Biochemist: The target is a HicB-like antitoxin of toxin-antitoxin system domain-containing protein, from bacteria: MGRRSLTVKKIRKTRRFTVVLERDEDGSYVASIPALAGCHTQGRSVDQAMRRIREAAELWLEVHRERRGGSLPTFDLVGVQQLDLPA

The starting nanobody, numbered sequentially: EVQLVESGGGLVQAGGSLRLFCAASGFTLIDGLTAWLRQAPGKRREWVALIFSDGSTNYADSVKDRFTISRDNAKNTVSLQMNSLKPEDTAIYFCARSLGGGRVLWGQGTQVTVSS

This is the structural model for those sequences.
């Protein structure tokens, strides 16, 4: 009934996160994940930035899970807009 | 038998500086992402600084331009130089290393107290 014949890590649900890629003044690519506060990184190419944001997000999520039981709000991407504002 | 051990914490006056060290044994830090995080009393743990395998770095906005993360590959250590310290920087500081597959190795933490 409650018997387990294998020692297997629990399978985690796949969660979708929006990554925003931007190019900064020095030509570096900055990747960030809005749903994960402070989760951002940079790379010399899009590919490098994407690899690094995946690694940073994995660490961020593991820290969050250990601290709070892993609950996160879920958002569906609807769109991304740019605004021109006086600054 | 893998370990992370933090050191260098202590009491410091506001405006002062402190350097924290994270030493790894049983694995090499250059092979992955290492992070400094902190937890103040009554607050949630937050990450502070990241250093990637290629040496590039990332900082939380609250510490940018005041803190510097670096790695010494020969000594297998990561350090956090903390300048212009403020009372709100008071926290237990933790070193963490991603092991892949969603696993994270944590150190025991080192206390930093910034007095006004």
């Amino acid at each position: 009934m409650g018997r387990r014949s294998l020692t297997v890590k629990k399978i985690r649900k796949t969660r979708r996160f929006t990554v925003v890629l931007e190019r900064d003044e020095d030509g570096s690519y900055v990747a960030s994940i809005p749903a994960l506060a402070g989760c951002h990184t940079q790379g010399r190419s899009v590919d490098q930035a994407m690899r690094r944001i995946r690694e940073a997000a994995e660490l961020w999520l593991e820290v969050h899970r250990e601290r709070r039981g892993g609950s996160l709000p879920t958002f569906d991407l609807v769109g991304v807009q740019q605004l021109d504002l006086p600054a | 038998e893998v370990q992370l051990v933090e050191s260098g914490g202590g009491l410091v006056q506001a405006g002062g500086s402190l350097r924290l060290f994270c030493a790894a044994s049983g694995f090499t830090l250059i092979d992955g992402l290492t992070a400094w995080l902190r937890q103040a009393p009554g607050k949630r743990r937050e990450w502070v600084a990241l250093i990637f395998s290629d040496g590039s770095t990332n900082y939380a906005d609250s510490v940018k331009d005041r803190f510097t993360i670096s790695r010494d590959n020969a000594k297998n250590t990561v350090s956090l130089q903390m300048n212009s310290l403020k009372p709100e920087d008071t926290a237990i500081y933790f070193c963490a290393r991603s092991l892949g597959g969603g696993r994270v190795l944590w150190g025991q933490g080192t206390q930093v107290t910034v007095s006004s």

All structures and binding changes here are computed predictions, not observations.

Which is predicted to bind more strongly, the starting nanobody or a candidate with leucine 33 to proline and serine 56 to glycine?

Structural biologist: The candidate, by a large predicted margin, so it becomes the template. The start has no reliable docking. Now Pro33 in CDR1 rests against the target's helical Glu55 and Leu59, while Gly56 in CDR2 grazes its Arg52. Either swap could be responsible.

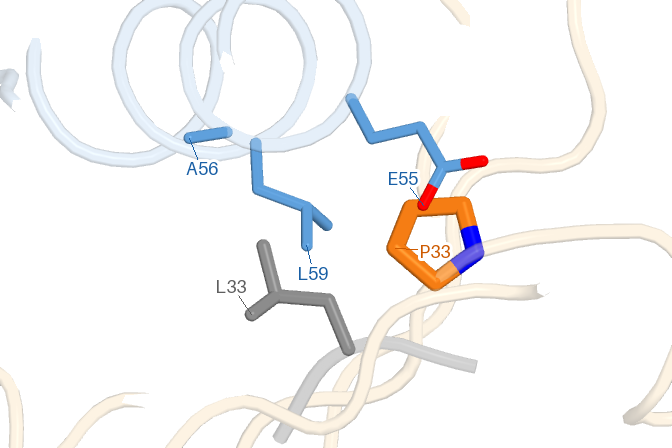
Leucine 33 to proline near Glu55 and Leu59, with the old side chain gray, the new orange and target residues blue. The close-ups each come from a single predicted structure, whose polar contacts are dashed; the description keeps to bonds found in a majority of the models.

Biochemist: How do phenylalanine 52 to valine and valine 104 to alanine compare with that template?

Structural biologist: They probably outperform it, and both are kept. Val52 preserves the packing on the target's Arg52 and Glu55. Ala104 in CDR3 keeps target Glu62 but loses Leu59. Smaller side chains may let neighbors settle, since binder Trp47, Asp54 and Asn58 gain contacts with Val63, Arg52 and His40, respectively.

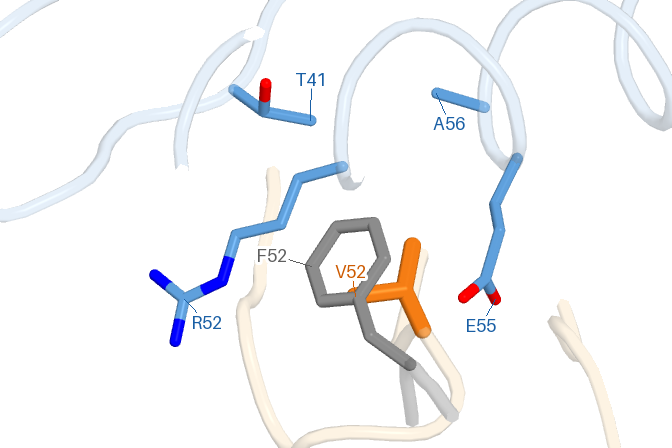
Phenylalanine 52 to valine, with target Arg52, Glu55 and Ala56.

Biochemist: Do valine 52 to glutamate and serine 98 to arginine raise predicted affinity?

Structural biologist: No, predicted affinity falls sharply, and no convincing pose remains. Binder Glu52 would bring negative charge beside the target's Glu55, while bulky Arg98 replaces a serine that hydrogen-bonds to target Glu62. Either might disrupt the fit.

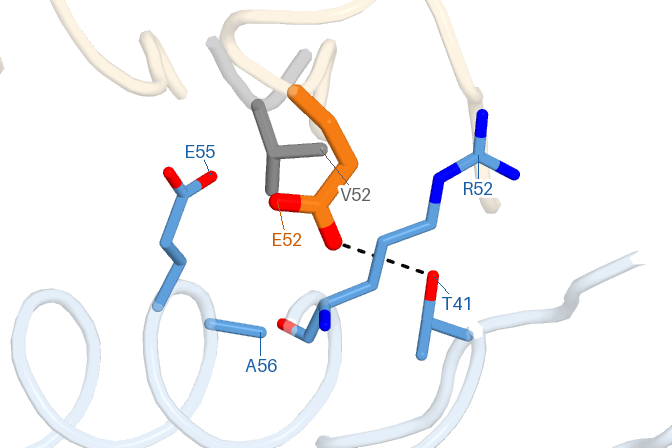
Valine 52 to glutamate, with target Arg52 and Glu55.

Biochemist: Should I expect proline 33 to asparagine with alanine 35 to leucine to leave binding intact?

Structural biologist: Expect a large change for the worse. Asn33 keeps the target's Leu59 but loses Glu55. Leu35 turns a glancing contact with Leu59 into packing, and binder Trp106 reaches Arg67, but Trp47 leaves Val63. The added packing apparently cannot compensate.

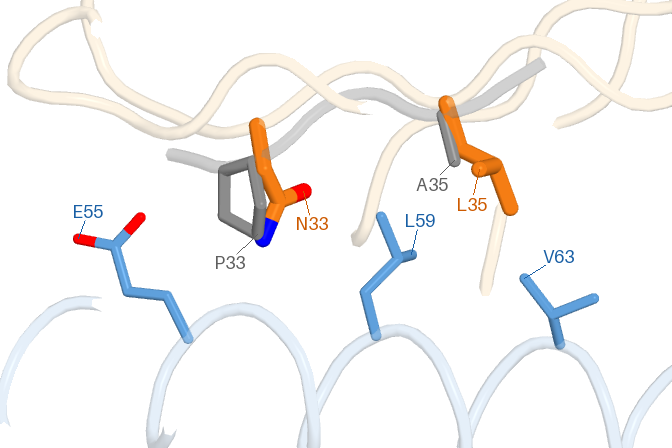
Proline 33 to asparagine and alanine 35 to leucine, with target Glu55, Leu59 and Val63.

Biochemist: Does tyrosine 59 to phenylalanine raise, lower or preserve modelled binding?

Structural biologist: It is predicted to preserve it, and the template stays. Either CDR2 ring only brushes the target's His40, so the hydroxyl seems dispensable.

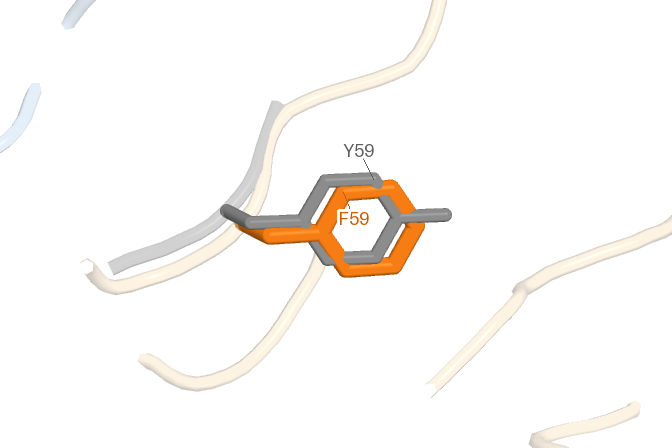
Tyrosine 59 to phenylalanine, with no target residue near enough to draw.

Biochemist: Do glycine 56 to arginine and glycine 102 to lysine help or hurt?

Structural biologist: They hurt badly in the prediction, leaving no dependable docking. Gly56 lies near the target's Arg52, and the backbone of Gly102 hydrogen-bonds to its Arg65. Both swaps add positive charge near arginines, so repulsion is plausible, as is lost loop flexibility.

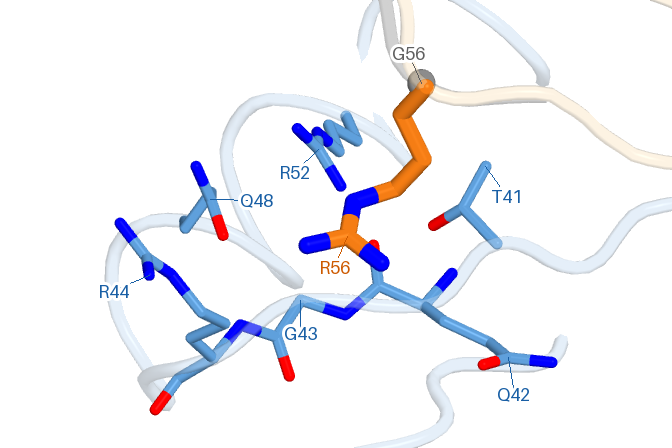
Glycine 56 to arginine, laid onto the template's pose, with target Gln42, Arg44 and Arg52.

Biochemist: How does proline 33 to leucine with valine 52 to phenylalanine rank against the template?

Structural biologist: The template is predicted to bind far more strongly. Leu33 adds the target's Ala56 to its contacts, and Phe52 trades Glu55 for Thr41. But the pose shifts, costing binder Trp47 its packing on Val63, Leu50 its packing on Ala56, and Ser53 its backbone hydrogen bond to Glu55. Together, the larger side chains may pry the surfaces apart.

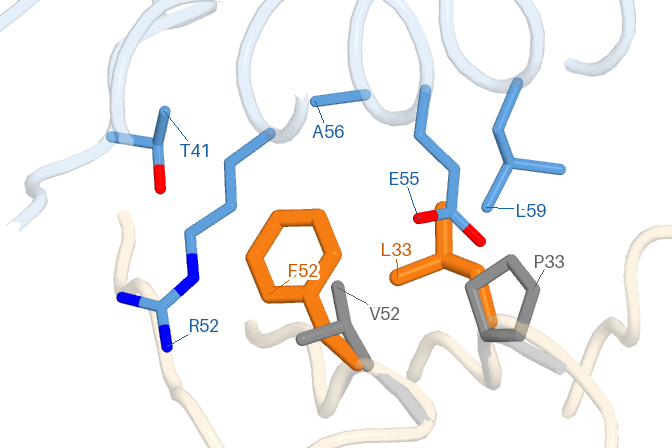
Valine 52 to phenylalanine and proline 33 to leucine, with the old binder laid onto the new pose by target Arg52, Glu55 and Leu59.

Biochemist: How does proline 33 to leucine fare with asparagine 58 to threonine?

Structural biologist: It probably underperforms the template by far. Leu33 again adds target Ala56. Thr58 hydrogen-bonds to the target strand at Thr41 and Gln42, replacing asparagine's bonds to Gly38 and His40. Meanwhile binder Trp47 loses Val63, and Val52 and Ser53 lose contacts with Glu55, suggesting a looser hold on the helix.

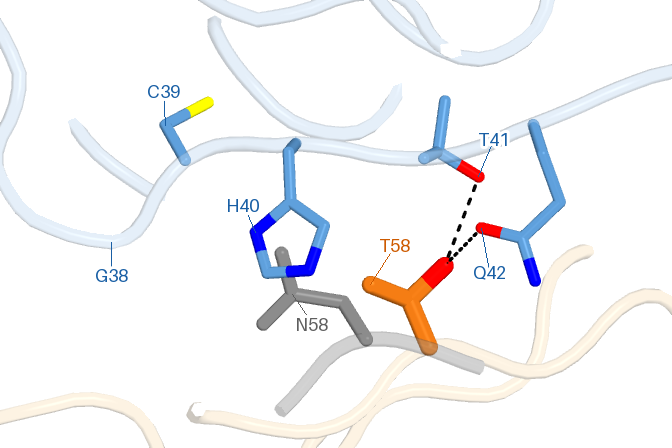
Asparagine 58 to threonine, with target His40, Thr41 and Gln42.

Biochemist: Is proline 33 to lysine a gain in computed affinity?

Structural biologist: No, it reduces predicted affinity. Lys33 retains the packing on target Glu55 and Leu59 and even adds a salt bridge to Glu58. The contacts don't explain the loss; perhaps proline's rigidity matters more.

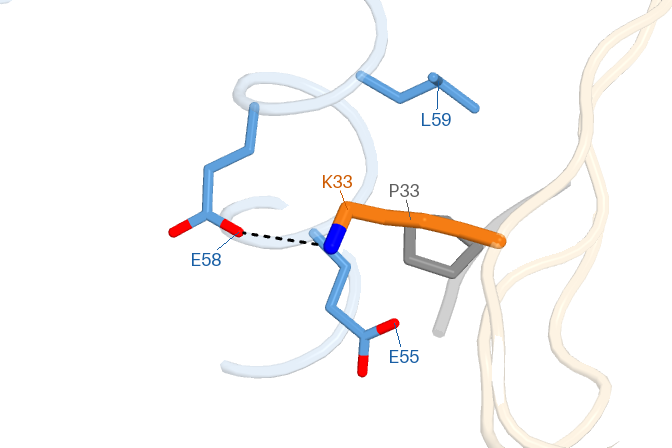
Proline 33 to lysine, with target Glu55, Glu58 and Leu59.

Biochemist: Is proline 33 to threonine expected to change binding?

Structural biologist: Yes, for the worse, as modelled. Thr33 keeps target Leu59 and exchanges packing on Glu55 for a hydrogen bond. A compact, nonpolar ring that restrains CDR1 seems to suit this spot better.

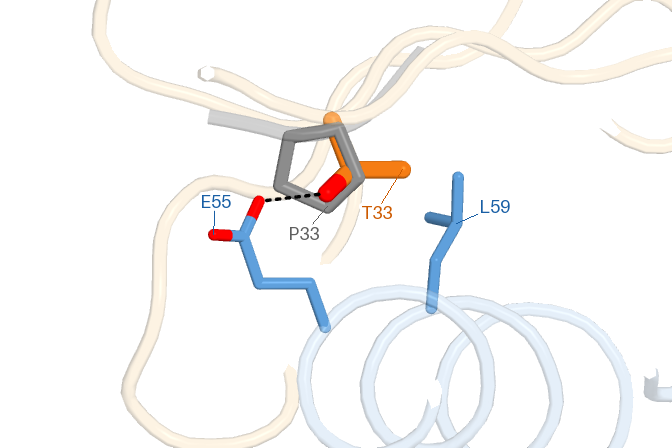
Proline 33 to threonine, with target Glu55 and Leu59.

Biochemist: What do aspartate 54 to leucine and asparagine 58 to threonine do to modelled binding?

Structural biologist: They lower it greatly in the prediction, and the pose becomes uncertain. Leucine cannot make Asp54's salt bridge to the target's Arg52, and threonine may disturb the hydrogen bonds around its His40. Their effects can't be separated.

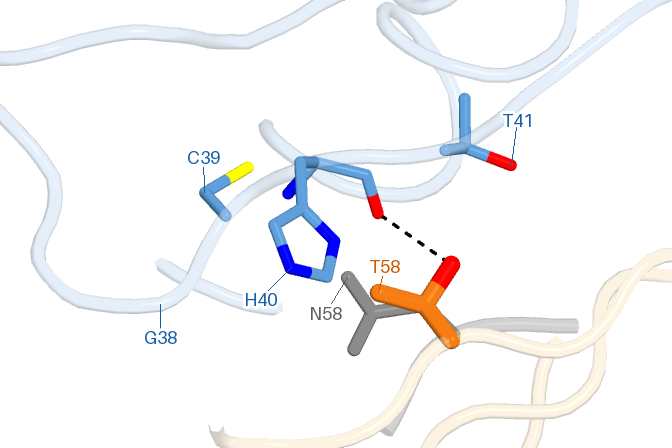
Asparagine 58 to threonine, with target Gly38, His40 and Thr41.

Biochemist: Does arginine 103 to histidine help or hurt?

Structural biologist: Neither, by prediction, so the template stands. Arg103 only skims the target's Glu62, and histidine skims Glu62 and Arg65. This CDR3 side chain apparently contributes little here.

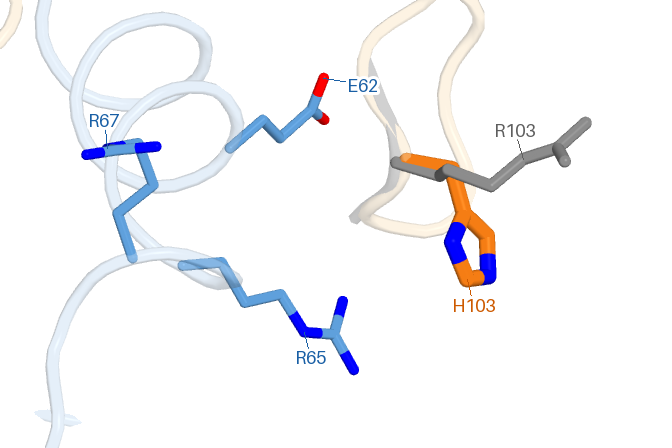
Arginine 103 to histidine, with target Glu62 and Arg65.

Biochemist: Which is predicted to bind more strongly, the template or a candidate with glycine 102 to aspartate and alanine 104 to proline?

Structural biologist: The candidate appears stronger in the prediction and becomes the template, with a shifted pose. Asp102 keeps the backbone bond to target Arg65, packs against Lys10 and forms a salt bridge with Arg12. Pro104 extends alanine's packing on Glu62 to Val63 and Glu66, and its backbone bonds to the target's Arg4. Charge pairing and a stiffer CDR3 may both contribute.

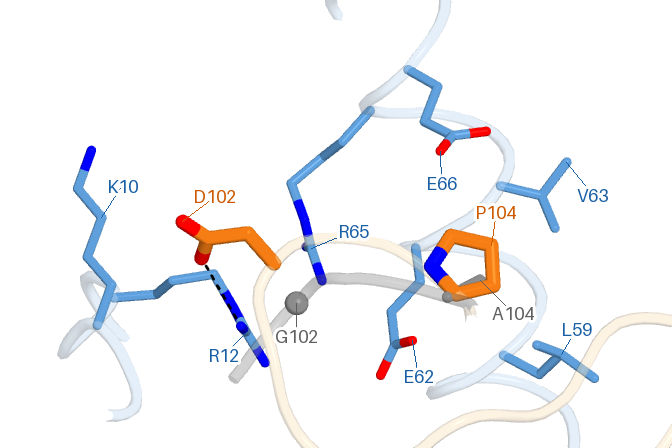
Glycine 102 to aspartate and alanine 104 to proline, with the old binder laid onto the new pose by target Lys10, Arg12, Glu62 and Val63.

Biochemist: How do glycine 56 to arginine and threonine 57 to leucine compare with it?

Structural biologist: They probably underperform it by a wide margin. Arg56 hydrogen-bonds to the target's Gln42 but presses against its like-charged Arg52. Leu57 loses threonine's backbone bond to Gln42 and finds no lasting partner. Repulsion and the lost bond could each matter.

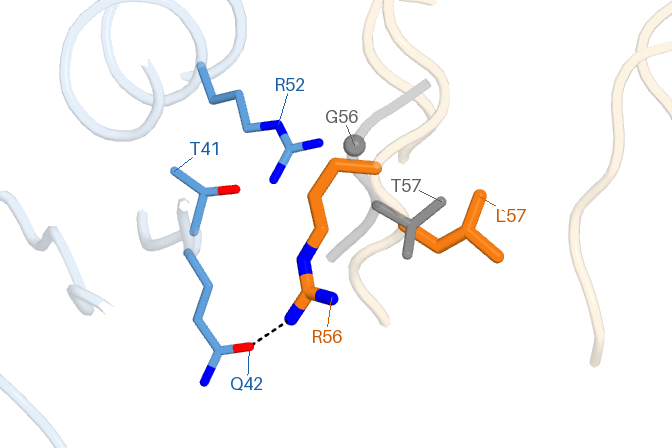
Glycine 56 to arginine and threonine 57 to leucine, with target Gln42 and Arg52.

Biochemist: Do glycine 56 to leucine and glycine 101 to asparagine improve predicted affinity?

Structural biologist: No, computed affinity drops steeply. Leu56 packs on the target's Thr41, Gln42 and Arg52, while binder Val52 loses Arg52. Asn101 grazes Glu62 but no longer Arg65, and the binder's N-terminus loses target Gly2. Leucine is uncharged, so bulk at 56 may itself be a problem, though losing Gly101 could also be responsible.

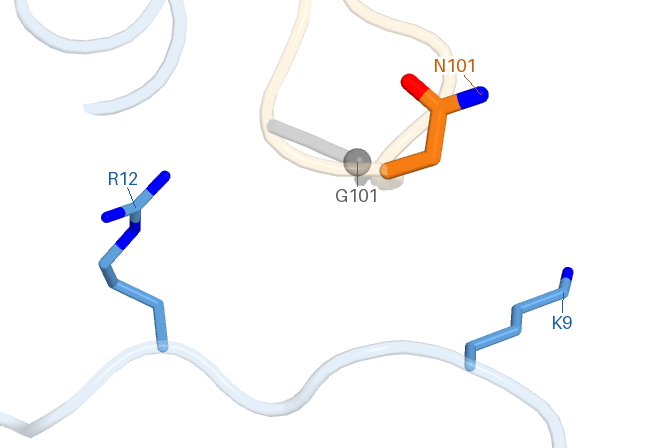
Glycine 101 to asparagine, with target Lys9 and Arg12.

Biochemist: Should I expect valine 52 to tyrosine with tyrosine 59 to alanine to change binding?

Structural biologist: Expect it to stay about the same, so the template remains. Tyr52 keeps target Arg52 and Glu55 and adds a hydrogen bond to Thr41. Ala59 gives up a faint touch on His40. Binder Pro33 loses Leu59, and Thr57 and Asn58 lose bonds to Gln42 and His40, so gains and losses may cancel.

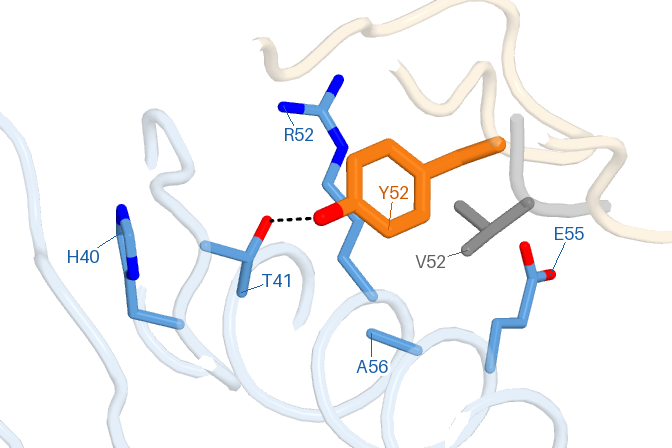
Valine 52 to tyrosine, with target Thr41, Arg52 and Glu55.

Biochemist: Does asparagine 58 to serine raise, lower or preserve computed binding?

Structural biologist: It raises predicted binding and is kept. Ser58 still packs on the target's His40 and bonds to its backbone, though the bond to its side chain goes. The backbone of binder Tyr59 now bonds to His40 too, perhaps because the shorter side chain lets CDR2 approach the strand.

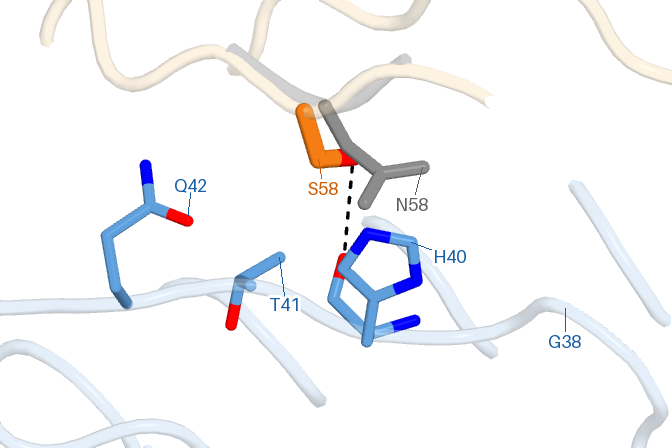
Asparagine 58 to serine, with target His40, Thr41 and Gln42.

Biochemist: Which design is best overall, and what does this target want?

Structural biologist: That last candidate, which has a confidently modelled interface and is predicted to bind far better than the start: EVQLVESGGGLVQAGGSLRLFCAASGFTLIDGPTAWLRQAPGKRREWVALIVSDGGTSYADSVKDRFTISRDNAKNTVSLQMNSLKPEDTAIYFCARSLGGDRPLWGQGTQVTVSS

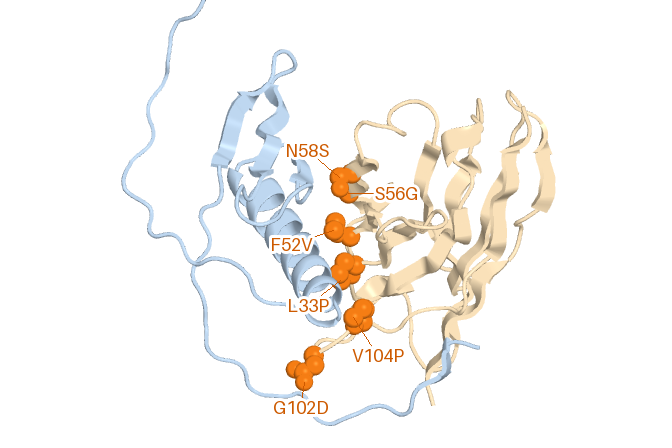
The final complex, target pale blue and binder pale orange, with side chains that differ from the start as orange spheres.

The predictions favor nonpolar cover for the target's helix: binder Pro33 on Glu55 and Leu59, Leu50 on Ala56, Trp47 on Leu59, Trp60 and Val63, and Pro104 and Trp106 around Val63 and Glu66. Binder Ser53 and Ser98 add hydrogen bonds to Glu55 and Glu62. Valine suits binder position 52, although tyrosine is tolerated alongside Ala59.

They also favor aspartates facing the target's basic residues, Asp54 at Arg52 and Asp102 at Lys10 and Arg12. Along the target's His40 to Gln42 strand, they favor a small serine at binder position 58, flanked by backbone hydrogen bonds.

They argue against replacing Pro33, even for an extra salt bridge. On the weaker evidence of paired swaps, they also disfavor bulk at binder position 56, threonine at 58, glutamate at 52 and positive charge beside the target's arginines.